Side-chain substitutions in a minibinder for dUTP diphosphatase

The target is dUTP diphosphatase: MRGFEKAKDYEELNIELPKRGTRRSAGYDFALIEETIIPAGKIVWGKTGLKAYMTDDEVLFIYPRSSLARKRGLMLSNNVGVVDSDYYGNPDNDGHIMISLYNFTDKEVVLPKGERVAQGIFQKYLIVTDEEEILKERLGGFGSTGN

The starting binder is: GMSRRERLRQRKIELLEEMINFFLERLDLSEEERRSLQEMKEILEYAAGNIGDDPQVEFAFFFVMNFQIQHSDKIKPEDRRRLADLMMQLLDVS

In silico complex, binder last:
């Protein structure tokens, strides 16, 4: 019901699907598919070549690996990435997961191909108790464009 | 004296305040941005006297990180090293 696939544009690459780092780790490691250069003070999106599928009551959170800040001087520019279940197959990019890397140092950072920079954790999430009733009211007003 | 945990917490607060002061002194900010920084500084000053407000210290940490990212294009190259040094010190006490 949940997992990883190569995004369409990257099917020809030899990309290893994410694995947990250890048996005690909750996160699946994401590696960069190419050398990625992050100039001092800049944000660069690192490519993983992957998309994720999950059930509609699940979300994939993207966190930095513990060493990213201390060893590389990088952090995720969005703090925590949120990958919704309906991002899979997105018409624009097939649901391609990219890692937003901010370089807070005064020197260029070069990450080699295969560098593991982030980890993903699948979680279930909850919605408001009366959401189904609210959604039915909205959909029952077919043709309505009200908020 | 003070326990190691208490010393690290106090140092974290001091570093966060120093980063806020850096933003106020070195960045060209709107009045709203300046007000937000001043409010965060007041939150940190209150938290320094109240150990029960550790979530406020973590919120301030998150705020300062986001503020830096959002204004990264306004940070002058000559100031980048000082900011990086503050960041590394902050990581050492976190």

All structures and binding effects here are computed, not measured, and may be mistaken.

Problem 1. What does I69V, in the binder's third helix, do to predicted binding?

Solution. It makes no real difference, and the starting design remains the running best. Binder Ile69 rests against target Ile43, Ser77 and Tyr102. The shorter valine trades Ile43 for Met75, and binder Gln68 loses its hydrogen bond to target Tyr102. Either branched, nonpolar side chain seems able to cover this surface.

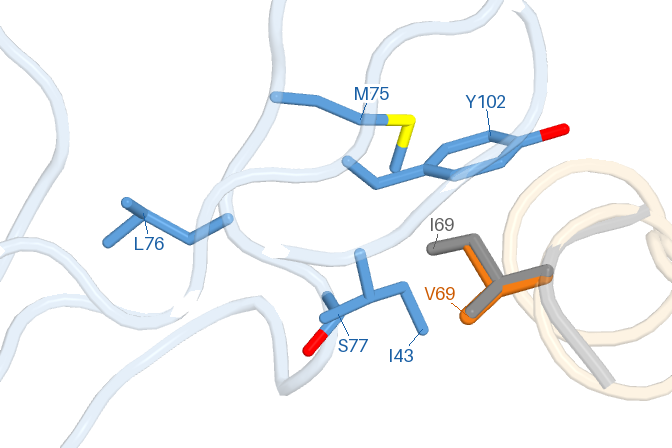
I69V beside target Ile43, Met75, Ser77 and Tyr102, with the old side chain gray, the new one orange and target residues blue. These views use one predicted model apiece and draw its polar contacts as dashes; the discussion ignores those that don't recur across predictions.

Problem 2. How does the binder fare with Q68M/L91A, in its third and fourth helices?

Solution. The pair is expected to help and becomes the running best. Binder Gln68 lies against target Tyr102 and hydrogen-bonds to it, whereas Met68 meets target Phe104. Binder position 91 hardly reaches the target before or after. Binder Arg80 and Ala84 also gain contact with Phe104, so better burial of that ring may be the reason, though neither substitution can be credited alone.

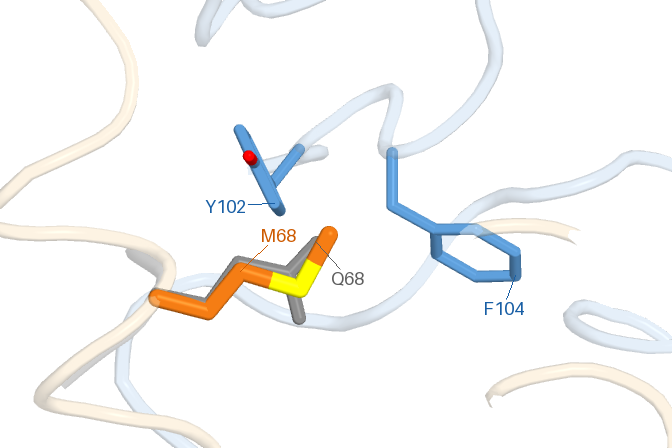
Q68M with target Tyr102 and Phe104.

Problem 3. What follows from P77K in the binder's fourth helix?

Solution. Predicted binding stays level, so the running best keeps its proline. Both side chains only graze target Asp106. Lysine could in principle pair with that acid, but no salt bridge appears.

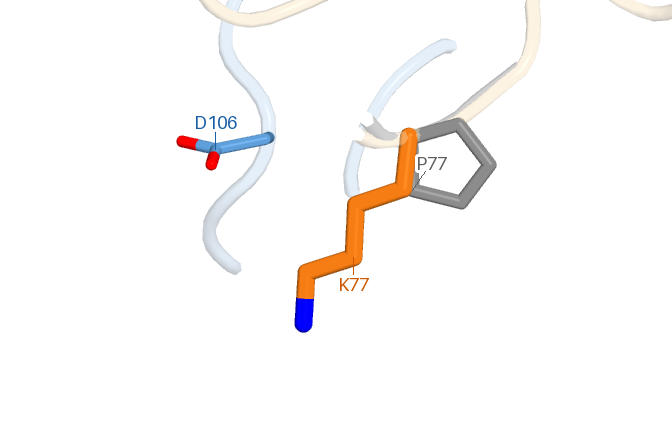
P77K near target Asp106.

Problem 4. This step makes M65K in the binder's third helix. What is the effect?

Solution. By the model, the design is more likely to bind, and Lys65 joins the running best. Like the methionine, it leans on target Met75, but it adds a hydrogen bond to target Asn79. Binder Met87 now reaches Met75 as well. Lysine probably suits the spot because its carbon chain preserves the packing while its amino tip finds a polar partner.

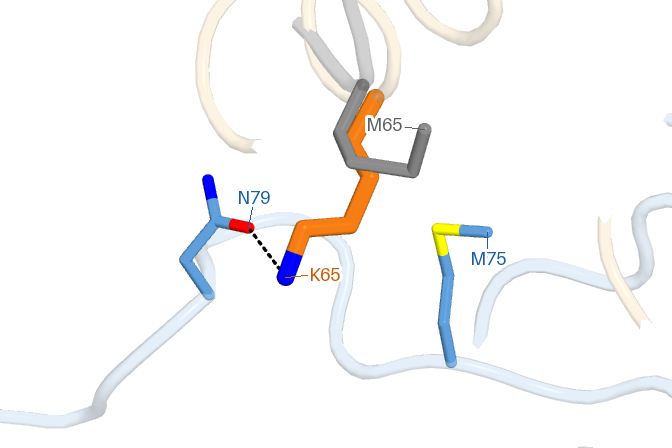
M65K with target Met75 and Asn79.

Problem 5. What happens with R80K/M87I, both in the binder's fourth helix?

Solution. This pair is expected to hurt greatly and is dropped. Binder Arg80 lies against target Gly41, Phe104, Thr105 and Asp106 and hydrogen-bonds to Tyr102, while binder Met87 touches target Met75 and Phe104. The variant cannot be placed reliably on the target, so its contacts are unknown. Lysine lacks arginine's broad, flat tip and isoleucine lacks methionine's flexible reach, and either loss could matter.

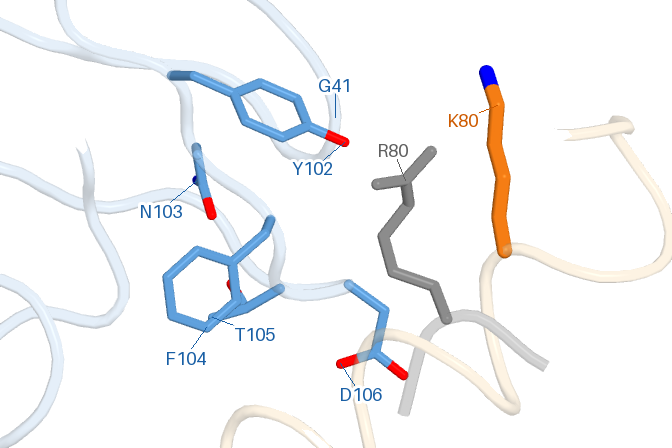
R80K among target Gly41, Tyr102, Phe104, Thr105 and Asp106.

Problem 6. How does R81I/D92S, in the same helix, compare with the running best?

Solution. The model finds it far less likely to bind, and neither substitution is kept. Binder Arg81 forms a salt bridge with target Asp106, and binder Asp92 sits against target Arg70. No dependable arrangement emerges for the variant. Removing charges that complement the target is a plausible cause, but this step cannot divide the blame.

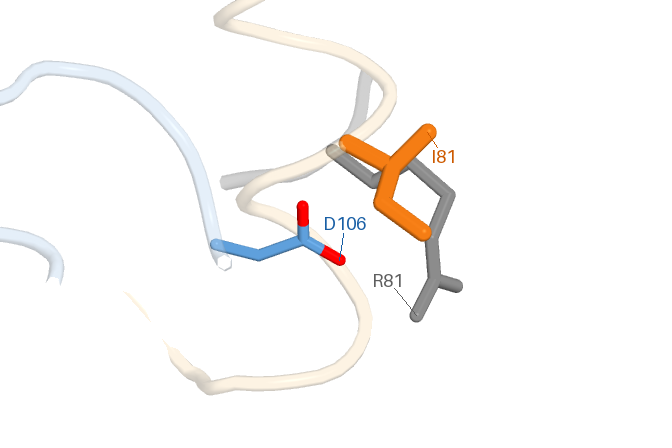
R81I, laid onto the earlier design's pose, near target Asp106.

Problem 7. What does A84L do in the binder's fourth helix?

Solution. It is expected to hurt badly, so Ala84 stays. That alanine's methyl group fits against target Phe104 and Thr105. With leucine, the model settles on no convincing complex. The helix probably runs too close to the target here to admit a larger side chain.

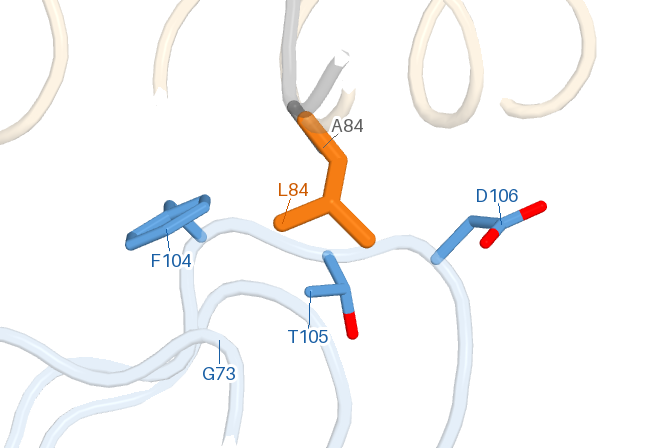
A84L, overlaid on the earlier design's pose, with target Gly73, Phe104, Thr105 and Asp106.

Problem 8. What comes of S72V in the binder's third helix?

Solution. Binding becomes much less likely by the model, and the running best is unchanged. Binder Ser72 hydrogen-bonds to target Tyr102 and to the backbone of target Gly41. Valine still touches Tyr102 but has no hydroxyl for either bond. Binder Ile69 and Arg80 also lose contacts with Tyr102, and Arg80 leaves target Phe104. New packing by binder Lys65 and Met68 apparently cannot make up for the broken polar network.

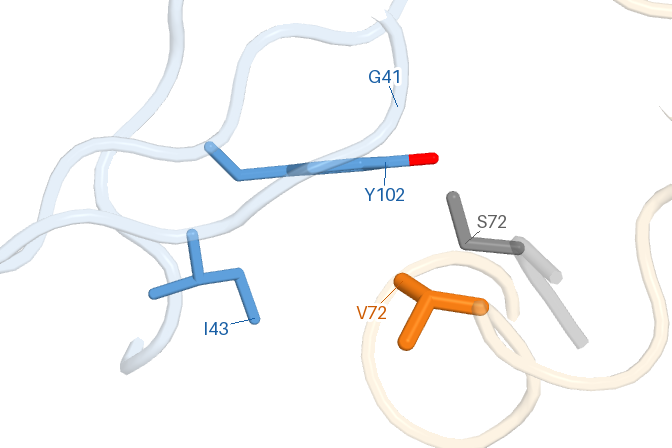
S72V with target Gly41, Ile43 and Tyr102.

Problem 9. This step makes N66Q in the binder's third helix. How does it fare?

Solution. It is expected neither to help nor to hurt, and Asn66 is retained. The asparagine hydrogen-bonds to target Asn79, while the longer glutamine bonds to the backbone of target Ser77. The amide changes partners in what looks like an even exchange.

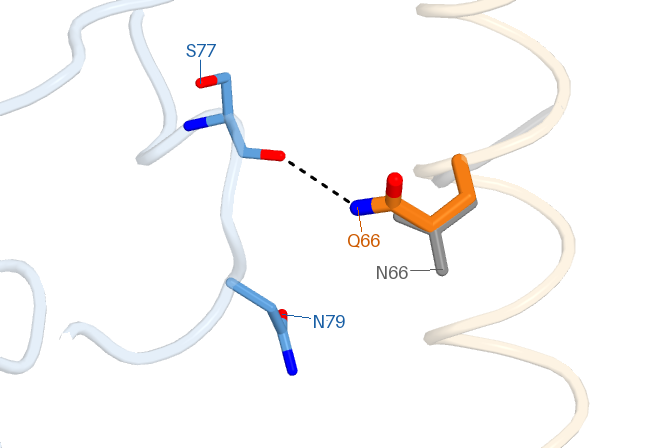
N66Q beside target Ser77 and Asn79.

Problem 10. What is the effect of M68D/P77R, in the binder's third and fourth helices?

Solution. The variant is far less likely to bind, by the model, and is set aside. Binder Met68 contacts target Phe104, and binder Pro77 only skirts target Asp106. The new side chains cannot be located with confidence. Aspartate is the likelier culprit, since a short, charged group is a poor cover for an aromatic ring and position 77 accepts lysine in step 3. Still, neither substitution is tested alone.

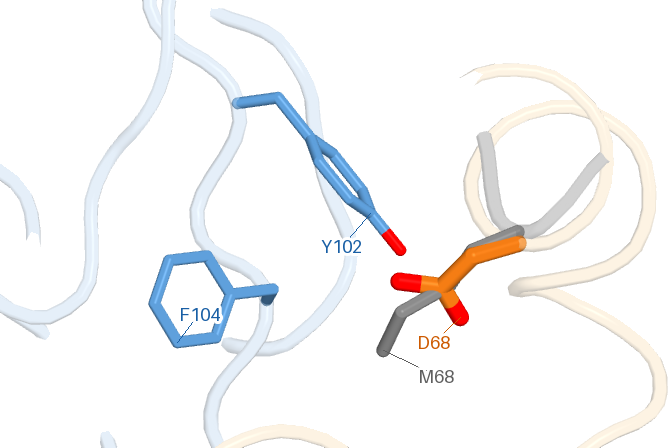
M68D, laid onto the earlier design's pose, with target Tyr102 and Phe104.

Problem 11. What follows from R81K/A84K in the binder's fourth helix?

Solution. Together they are expected to hurt severely, and the running best stands. Binder Arg81 pairs with target Asp106, and binder Ala84 nestles against target Phe104 and Thr105. The variant yields no trustworthy placement. Lysine preserves the charge at 81 but adds much bulk at 84, so crowding would agree with step 7, although the loss of arginine may also count.

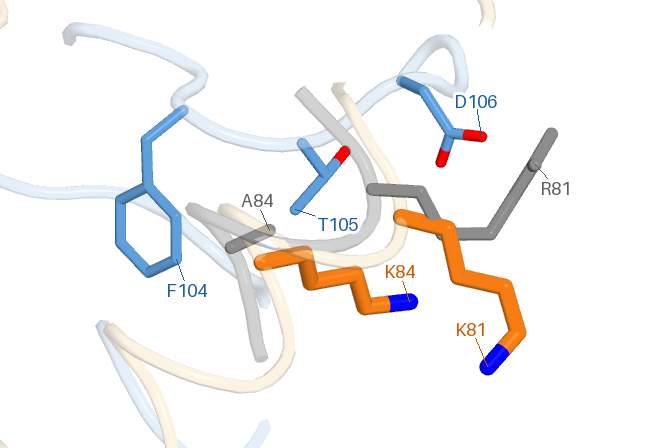
R81K/A84K, overlaid on the earlier design's pose, with target Phe104, Thr105 and Asp106.

Problem 12. How does the binder fare with A91F in its fourth helix?

Solution. This substitution is expected to help and is carried forward in the running best. Binder Ala91 scarcely reaches target Ala69 and Arg70, whereas Phe91 settles against target Ala69, Met75 and Phe104. The large ring appears to fill open space over a nonpolar patch, extending the surface that binder Met87 already covers.

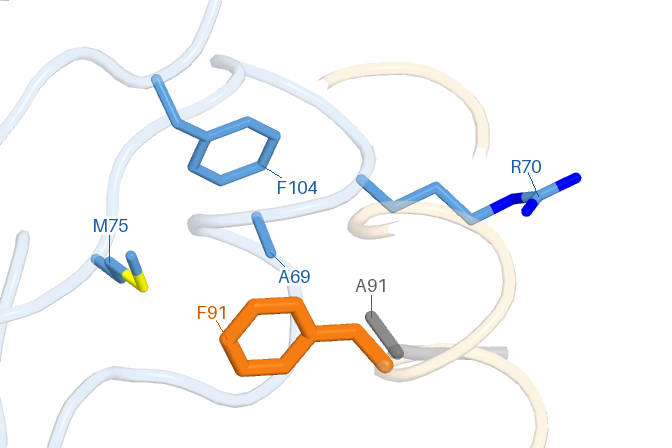
A91F among target Ala69, Arg70, Met75 and Phe104.

Problem 13. What happens with A84N in the binder's fourth helix?

Solution. The model makes binding far less likely, and alanine is kept. Binder Asn84 holds on to target Thr105 but loses the alanine's contact with Phe104, and binder Arg80 leaves that ring too. The salt bridge from binder Asp73 to target Lys42 disappears, and binder Asn66 replaces Lys65 in bonding to target Asn79. Nonpolar, charged and neutral polar replacements at 84 have all accompanied large setbacks, which points to size as the shared problem.

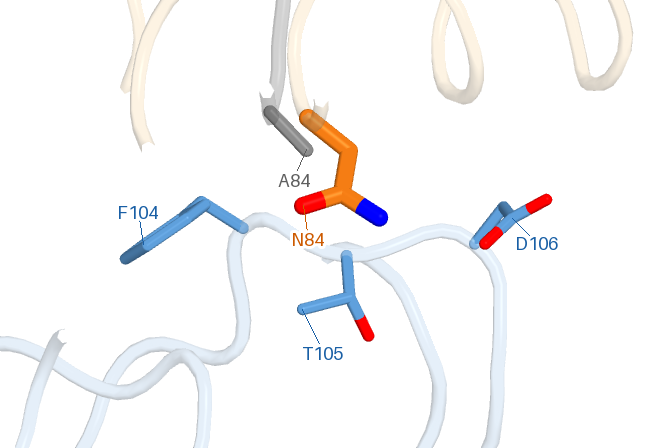
A84N with target Phe104, Thr105 and Asp106.

Problem 14. How does F91A/D92E, in the binder's fourth helix, compare with the running best?

Solution. It is expected to hurt and is not adopted. Binder Ala91 gives up the ring's packing against target Ala69, Met75 and Phe104. Binder Glu92 touches target Arg70 without the salt bridge that Asp92 makes in the running best, and binder Lys65 loses its hydrogen bond to target Asn79. Step 12 suggests that removing the ring is costly, leaving the glutamate's share uncertain.

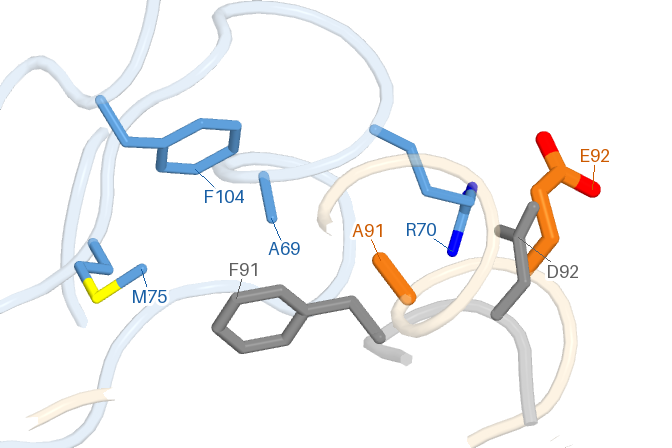
F91A/D92E with target Ala69, Arg70, Met75 and Phe104.

Problem 15. What does R81Y do in the binder's fourth helix?

Solution. The design is much less likely to bind, according to the model, so Arg81 stays. The arginine lies against target Asp106 and forms a salt bridge with it, while the uncharged tyrosine only brushes it. Binder Asp73 also loses its salt bridge to target Lys42, and binder Arg80 its contact with target Phe104. This single substitution suggests that the charge pair at 81 helps seat the surrounding interface.

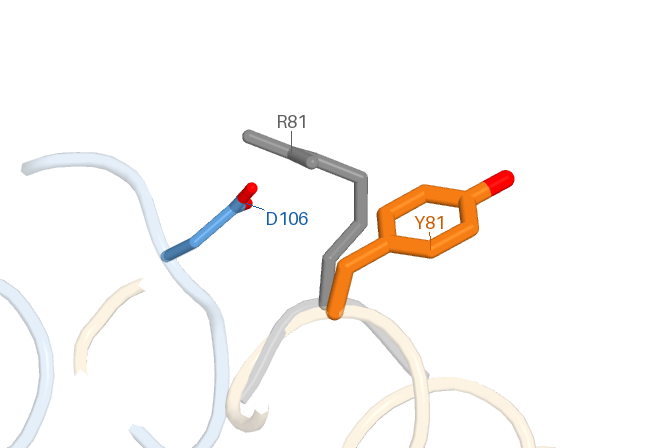
R81Y near target Asp106.

Problem 16. What does I69V, in the binder's third helix, do to the present running best?

Solution. Predicted binding is about the same, and Ile69 remains. The isoleucine now touches target Met75, Ser77 and Tyr102, and valine lets go of Met75. As in step 1, both side chains reach Ser77 and Tyr102, which may be all this position needs.

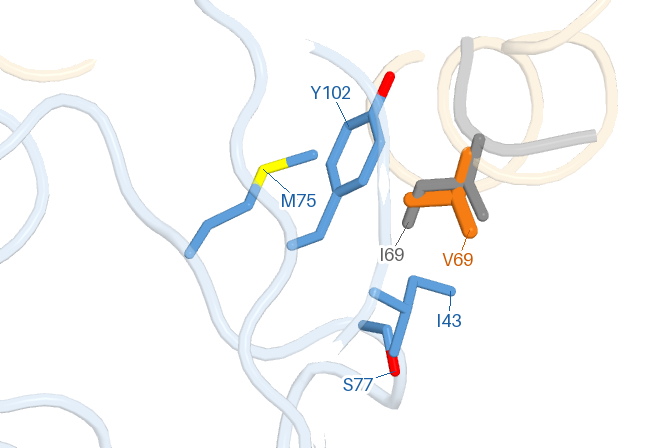
I69V with target Ile43, Met75, Ser77 and Tyr102.

Problem 17. This step makes F62N in the binder's third helix. What is the effect?

Solution. The model sees little change, and the running best keeps Phe62. Its ring rests on target Asn79, which the new asparagine hardly reaches. Meanwhile the hydrogen bond to Asn79 passes from binder Lys65 to binder Asn66. The ring's contact with this polar residue seems to contribute little.

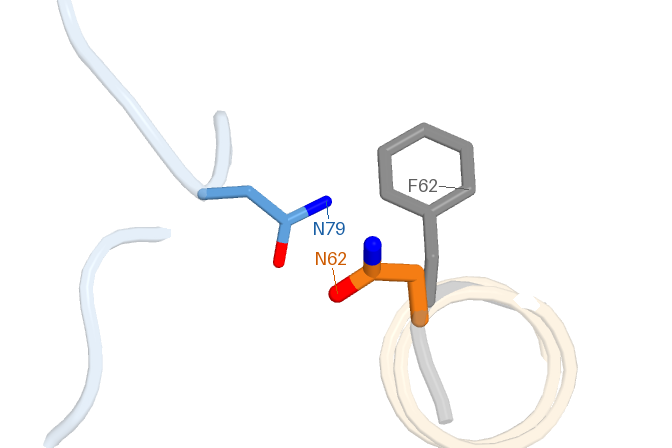
F62N beside target Asn79.

Problem 18. How does P77K, in the binder's fourth helix, fare on the present running best?

Solution. It leaves the design about as likely to bind, by the model, and is not kept. As in step 3, proline and lysine both make only glancing contact with target Asp106. Merely putting opposite charges near each other seems to earn nothing here.

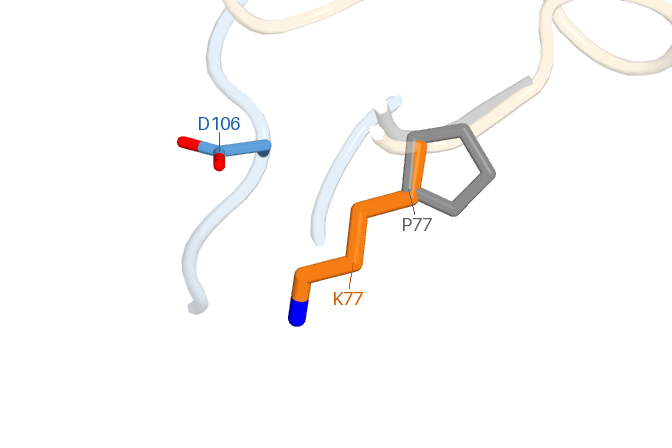
P77K with target Asp106.

The best design overall carries M65K/Q68M/L91F, with position 91 changed by way of alanine, and the model finds it far more likely to bind than the start. Its sequence is: GMSRRERLRQRKIELLEEMINFFLERLDLSEEERRSLQEMKEILEYAAGNIGDDPQVEFAFFFVKNFMIQHSDKIKPEDRRRLADLMMQLFDVS

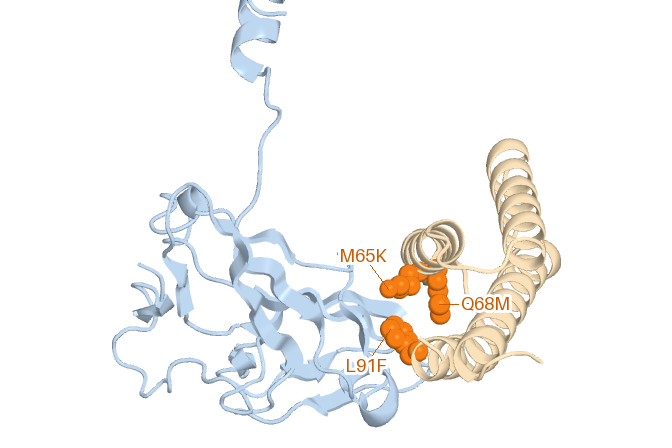
The whole final complex, with the target pale blue, the binder pale orange and side chains that differ from the start as orange spheres.

The predictions favor a binder whose third and fourth helices cover target Met75 and Phe104 with nonpolar side chains. Binder Met68, Met87, Met88 and Phe91 do this, with the clearest evidence for the aromatic ring at 91. At binder position 69 either isoleucine or valine serves, and at 65 lysine offers both packing and a hydrogen bond to target Asn79.

Around that patch, the predictions favor specific polar partners. These are binder Ser72 for target Gly41 and Tyr102, and binder Arg81 for target Asp106. They also support keeping binder Arg80 against target Tyr102 and Phe104, and binder Asp92 opposite target Arg70, though these two, like Met87, are only changed in pairs. Binder positions 62, 66 and 77 tolerate the single substitutions tried. The changes to avoid, by the model, are enlarging Ala84, removing the hydroxyl at 72, giving up the salt bridge at 81 and, less certainly, placing an acid at 68 beside the target's Phe104.